Designing a minibinder against a Methanosphaera pseudomurein-binding protein

The surface this binder covers on the Methanosphaera pseudomurein-binding protein is mostly helical, with a few loop residues, and mixes hydrophobic side chains with polar and charged ones. Every structure and outcome here comes from computation, and none has been checked by experiment.

The target sequence, possibly one domain of the protein: MKIKKRIKAKLTKNEYRSIVDKVIQYNQRHGKLPTYITFEDEKIYKNEYMEAIEYANKFILENGRNPEKVVIYEKKHNH

The starting binder, 70 residues long: SAIILIIILYILSIIAKILKKLLKNNPNDKILNKIEDSVFLMQAKVIEALIEPEEKEEEEKAKKKKKKSQ

Predicted starting complex, target first:
Amino acid sequence: MKIKKRIKAKLTKNEYRSIVDKVIQYNQRHGKLPTYITFEDEKIYKNEYMEAIEYANKFILENGRNPEKVVIYEKKHNH
Amino acid sequence: SAIILIIILYILSIIAKILKKLLKNNPNDKILNKIEDSVFLMQAKVIEALIEPEEKEEEEKAKKKKKKSQ
């Protein structure tokens, strides 16, 4: 019921896989994690996509499979 | 195998919890932040490795179902 959490994106399995792949490829090319990635005209910042990946990891540990959907919540950006 | 990847993911989740506690006390520590980024990258790679086998297994089951109707 807290108003401060906004949903930025709801991702299917293939969509969050695409985000994970973009992050890994960026790291391979630049030696660092991207400040943000672009998905469907949205900027998904580092703290946002990191939280989504942590959710997926927890889901896998609890259920033994990848989640069918991952929700990205909008977070405050400090640079 | 998927079991080994899940074990690796479990170990990574423990390390991530410890890092969150350390970063709560020292949020601007450059070494801790780099370690957090590395652990996150490893978690992302394990997720990627787990998705591909699941998709392949579902496709094989669908093919076997069609062939068994003799």

Mutations are always in the binder, and each round is compared with the template, the best design so far. The model cannot initially place the binder with confidence.

Round 1. L9H against the template is a tie in predicted binding. This first-helix position trades a hydrophobic side chain for a more polar one, but neither version docks convincingly, so there are no contacts to interpret. L9 stays.

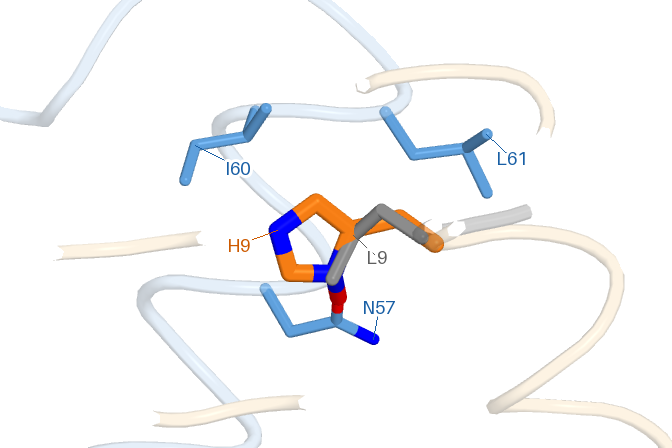
L9H near target N57, I60 and L61, with the old side chain gray, the new one orange and target residues blue. Only one of the repeated predictions is pictured each time, with dashes for its possible hydrogen bonds; some don't hold up in repeat predictions, and the text doesn't count them.

Round 2. Here is what E52T does: it raises predicted affinity, and becomes the template. The binder now settles into a defined pose, yet T52, in the loop between its second and third helices, has no lasting contact with the target. The benefit may be indirect, through loop shape or the removal of a negative charge.

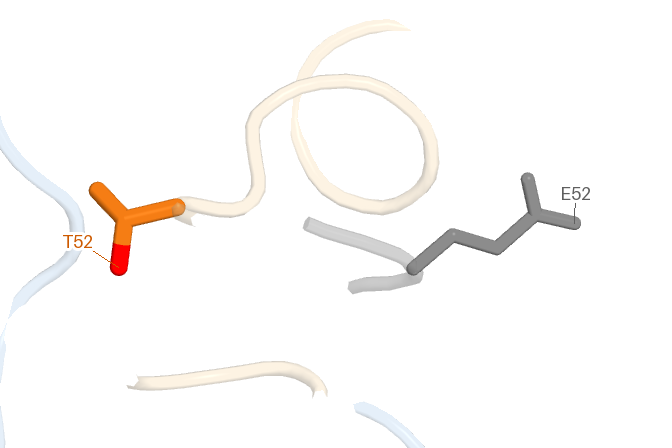
E52T, with the old binder laid onto the new pose and no target residue close enough to draw.

Round 3. Variant E48F+L50I+E59N behaves in the model much like the template, which stays. In the second helix, F48 removes an acid from beside target D21 and extends packing from target I24 to R17, V20 and D21. Meanwhile, loop position 50 loses its backbone hydrogen bonds to target R17 and N66, and third-helix position 59 loses its salt bridge to R17. Gains and losses may cancel.

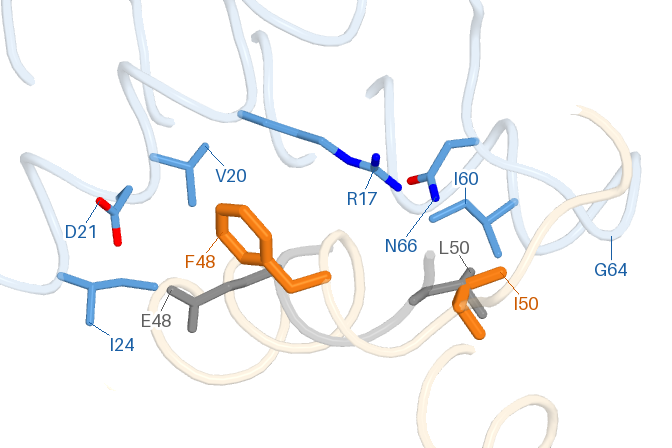
E48F and L50I, with target R17, V20, D21, I24, I60 and N66.

Round 4. From what the model says, E58H likely has little effect on binding. Either side chain merely grazes target N14 from the third helix, so there seems little to gain or lose. E58 stays.

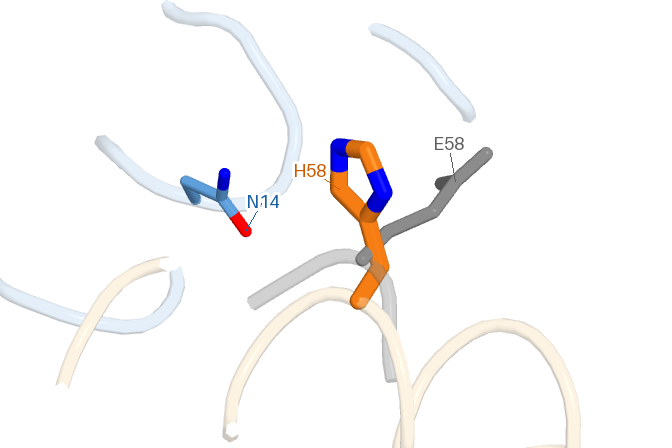
E58H beside target N14.

Round 5. Consider Q43R, which greatly improves predicted binding and is carried forward. Q43, in the second helix, lies against target N57 and makes a backbone hydrogen bond with it. Arginine also hydrogen-bonds to N57, and its long, positive side chain adds a salt bridge to target E54, plausibly the source of the gain. The first helix adjusts too: binder L9 settles on target N57, I60 and L61, while binder I6 and I7 leave L61.

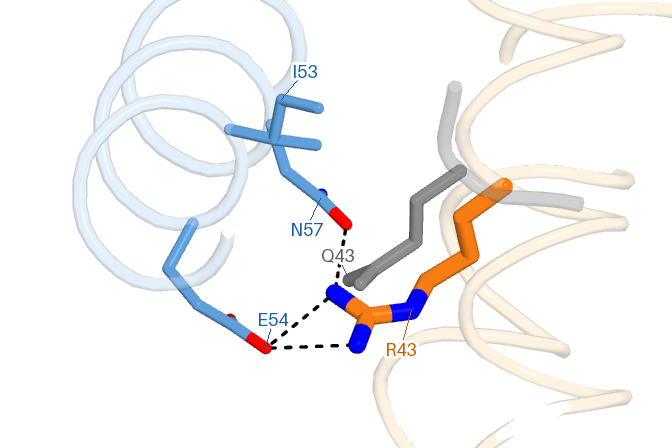
Q43R, with target I53, E54 and N57.

Round 6. I51G against the template gives the template a large predicted advantage. Loop residue I51 rests on target R17, whereas the glycine variant has no reliable pose. Removing that side chain and loosening the backbone could both contribute.

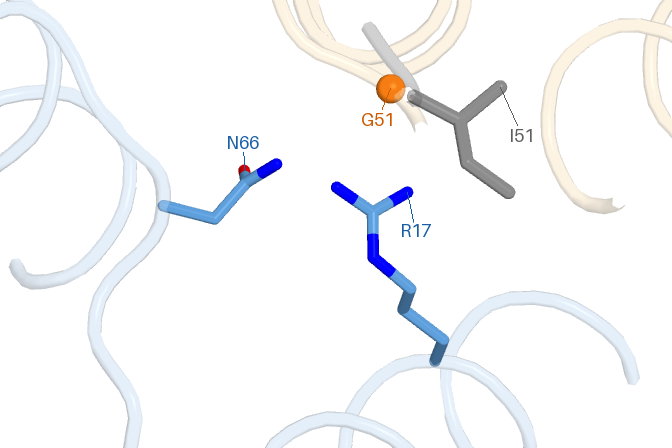
I51G, with target R17 and N66.

Round 7. L50I lowers predicted affinity and is dropped. L50 makes backbone hydrogen bonds to target R17 and N66, while I50 only brushes target I60 and N66. Binder I47 and E48 also lose their backbone bonds to R17, though new contacts form farther along the chain. Isoleucine branches close to the backbone, which may distort this loop.

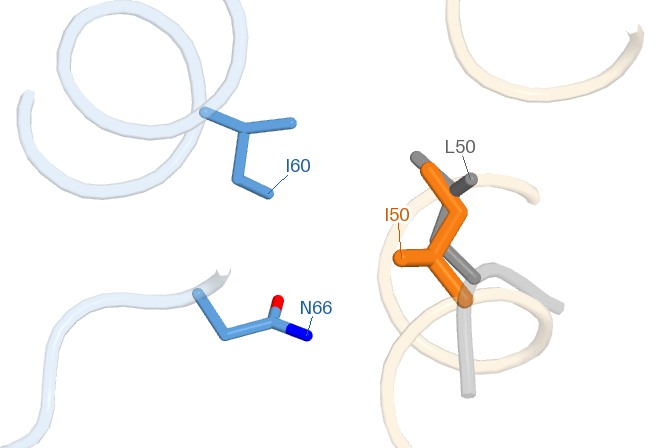
L50I, with target I60 and N66.

Round 8. Variant R43W behaves as a much weaker binder in the model. Tryptophan lies against target I53 and N57 but gives up the E54 salt bridge and N57 hydrogen bond, and binder L9 loses its packing. A new salt bridge from binder K17 to target E54 apparently cannot compensate. R43 stays.

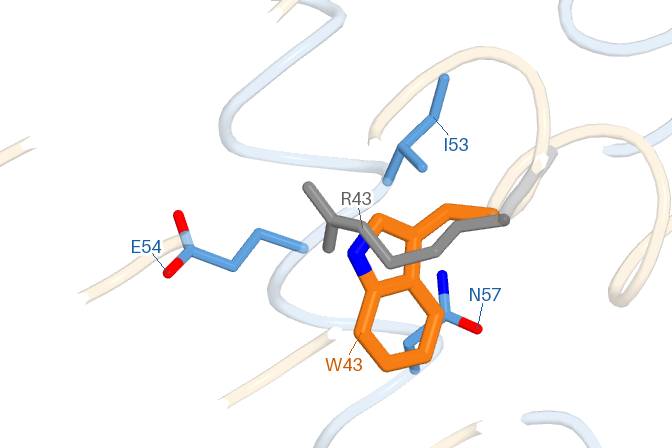
R43W, with target I53, E54 and N57.

Round 9. According to the model, L41Y+E48Y likely enhances binding, and both join the template. Y41, in the second helix, retains leucine's packing on target I24 and N27, and adds packing and a hydrogen bond with Q28. Y48 keeps the backbone bond to target R17, removes the like-charge pairing with D21, and spreads across R17, V20, D21 and I24. Both look useful, but their contributions are not separated.

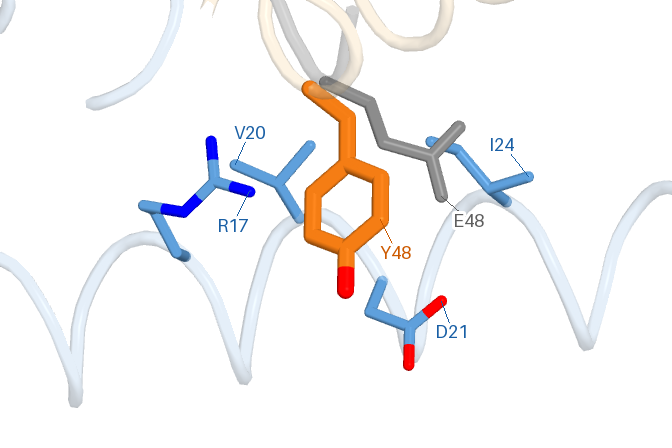
E48Y, with target R17, V20, D21 and I24.

Round 10. Consider R43Y, which sharply worsens predicted binding and is discarded. Like tryptophan, tyrosine sits on target I53 and N57 without arginine's salt bridge or hydrogen bond. Binder K20 picks up target E54, but binder F40 slips off target L33 and Y49. Aromatic packing seems a poor substitute for charge here.

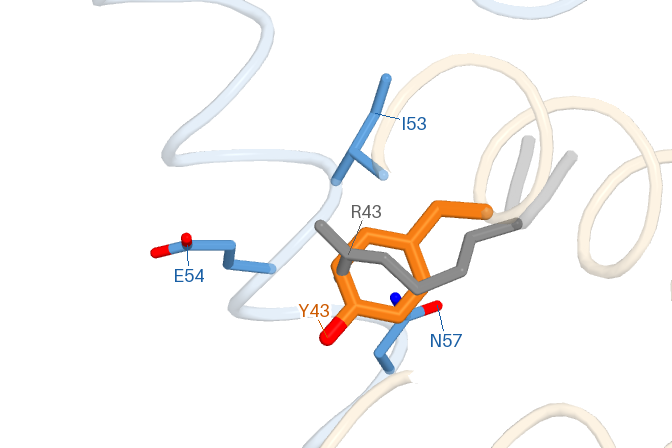
R43Y, with target I53, E54 and N57.

Round 11. R43M against the template comes out heavily in the template's favor for predicted binding. Methionine is long and flexible but uncharged, and only packs on target I53 and N57. The pose shifts and binder L9 loses its contacts. This suggests that arginine's charged, hydrogen-bonding tip matters more than its length.

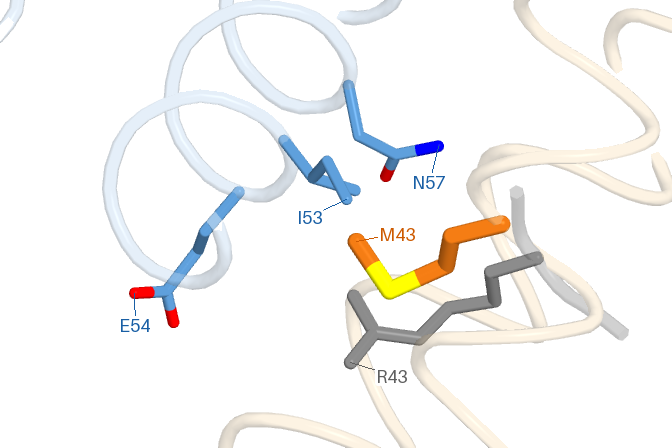
R43M, with target I53, E54 and N57.

Round 12. Y41L+K66E lowers predicted affinity substantially, so neither is kept. Leucine still meets target I24 and N27 but loses Q28. In the third helix, binder K66 has no regular partner, whereas E66 brings negative charge near target E15. Binder L9 also loses its packing. Either mutation could be responsible.

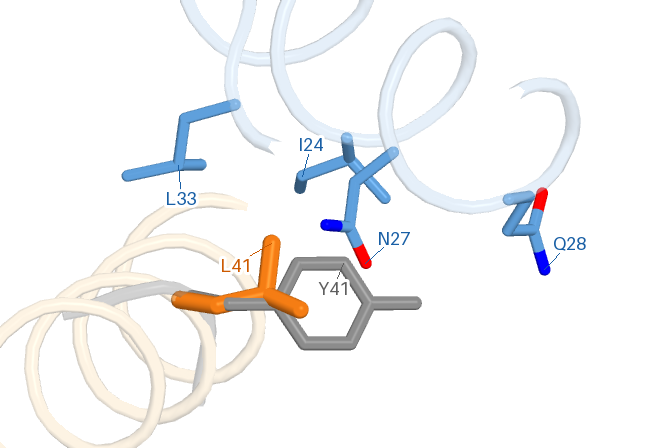
Y41L, with target I24, N27, Q28 and L33.

Round 13. Variant E59S is modelled as a severely compromised binder and is dropped. Short, neutral serine cannot replace the salt bridge to target R17. Binder E55 also loses its salt bridge to target K13 and hydrogen bond to N66, suggesting that E59 helps hold the third helix in place.

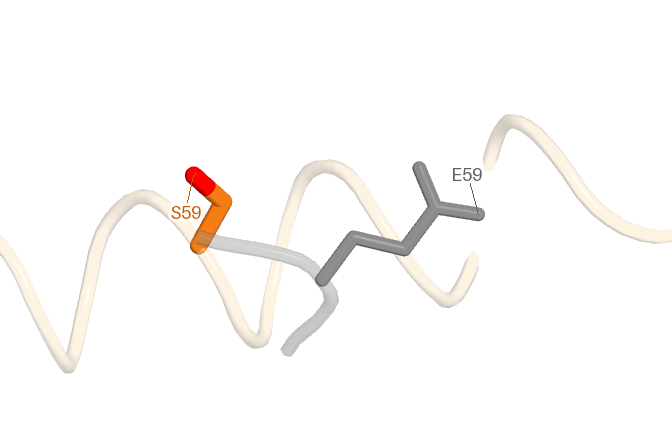
E59S, with the old binder laid onto the new pose and no target residue near enough to show.

Round 14. From what the model says, L9M+K20R+R43K likely diminishes binding greatly, and the template stands. M9 covers the same target residues as leucine, and binder position 20 stays out of steady contact. K43 preserves the salt bridge to target E54 but lacks the hydrogen bond to N57. That loss is a reasonable suspect, though it is not isolated.

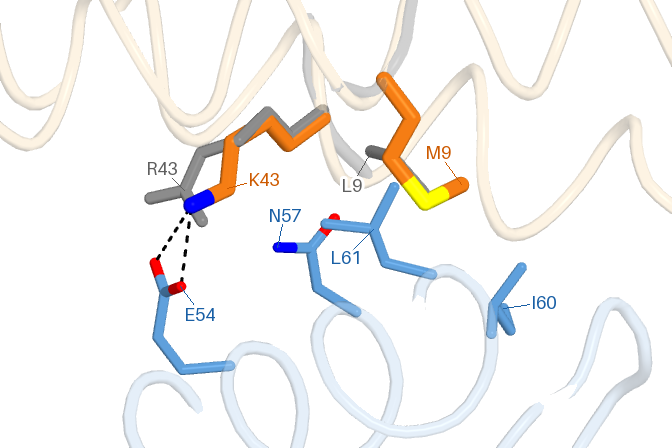
L9M and R43K, with target E54, N57, I60 and L61.

Round 15. Consider E59I, which is predicted to weaken binding severely and is rejected. Isoleucine finds no stable contact in place of the salt bridge to target R17. Binder E55 takes up R17 but loses its hydrogen bond to target N66, and, as with serine, the backbone bond from binder Y48 to R17 disappears. The acid seems to support a wider network, although round 3 absorbed its loss alongside other mutations in an earlier template.

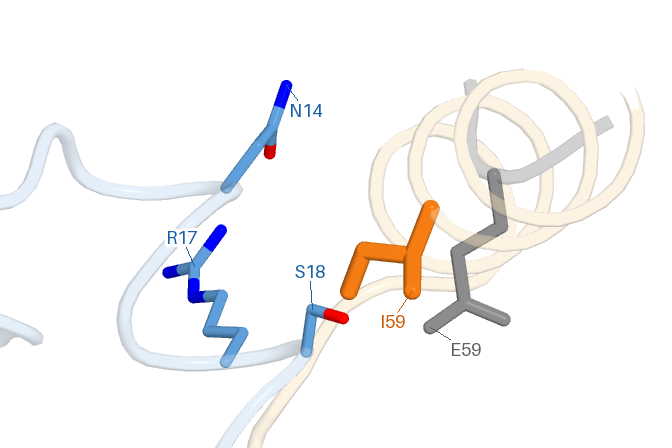
E59I, with the old binder laid onto the new pose, beside target N14, R17 and S18.

Round 16. I51W against the template leaves the template far ahead in predicted binding. Tryptophan still rests on target R17, but hydrogen bonds vanish from binder S13 to target N57, Y48 to R17, and E55 to N66. The large ring may disturb how the binder seats.

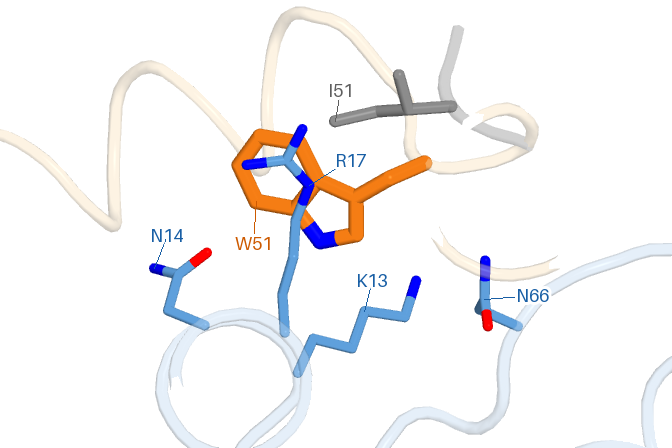
I51W, with target K13, N14, R17 and N66.

Round 17. Y41F+K45E+E59D cuts predicted affinity sharply and is not kept. The mutations remove the hydroxyl at the target Q28 contact, reverse the charge of a second-helix residue lying on target I24, and shorten the acid paired with target R17. The model can no longer place the binder reliably, so blame cannot be assigned.

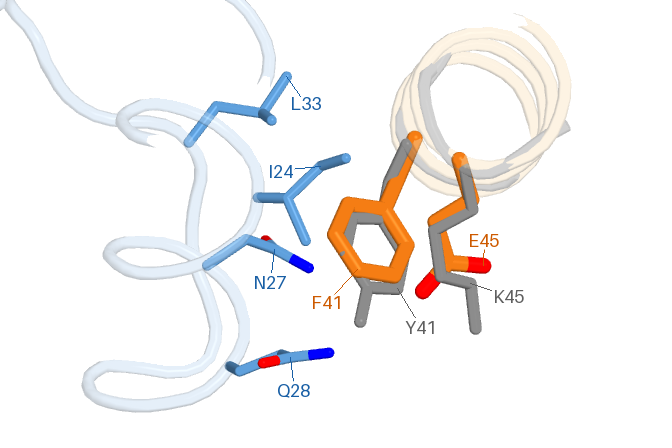
Y41F and K45E, with target I24, N27, Q28 and L33.

Round 18. Variant I6L+S13T+E36Y behaves as an improved binder in the model and becomes the template. In the first helix, L6 packs on target I60, which isoleucine only skims. T13 keeps serine's hydrogen bond to target N57 and, with its extra methyl, meets L61. In the second helix, Y36 replaces an unengaged glutamate, packing on target M50 and hydrogen-bonding to E54. Any of them may contribute.

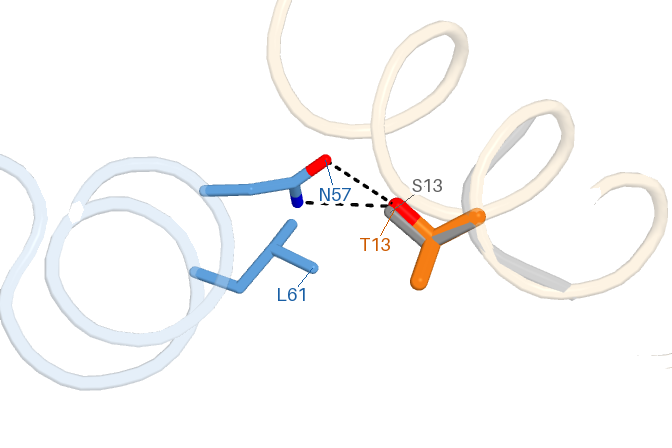
S13T, with target N57 and L61.

The best design carries I6L+S13T+E36Y+L41Y+Q43R+E48Y+E52T. It has a confidently modelled interface and far better predicted binding than the start.

The final sequence: SAIILLIILYILTIIAKILKKLLKNNPNDKILNKIYDSVFYMRAKVIYALITPEEKEEEEKAKKKKKKSQ

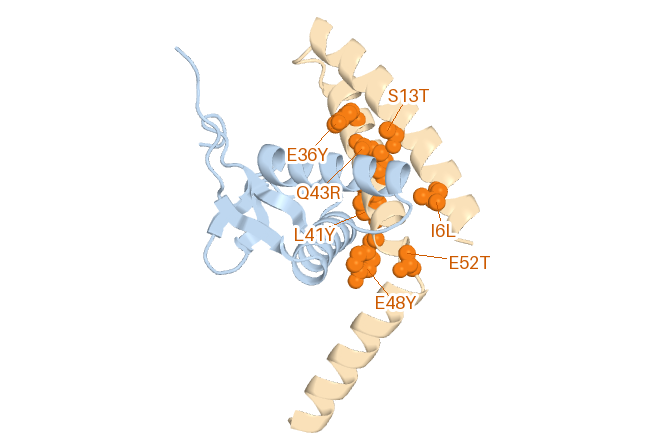
The final complex, with the target pale blue, the binder pale orange and side chains that differ from the start as orange spheres.

The predictions favor a binder whose second helix carries most of the interface, flanked by charge pairs. They most clearly favor arginine at binder position 43, bridging target E54 and N57, and glutamate at 59, facing target R17. Binder E55 with target K13, and binder D37 with target K46, complete the salt bridges, though neither is varied.

For packing, the model favors tyrosines at binder positions 36, 41 and 48, against target M50, Q28 and the V20/I24 patch respectively, and binder L6, L9 and T13 over target I60 and L61. The new side chains among these are supported only in combination. Binder F40, never mutated, covers target L33, Y49, M50 and I53. The loop does best with L50, I51 and T52, the last now resting on target R65.

The predictions argue against neutral side chains at binder position 43, serine or isoleucine at 59, isoleucine at 50, and glycine or tryptophan at 51. More tentatively, they discourage acids beside target D21 or E15.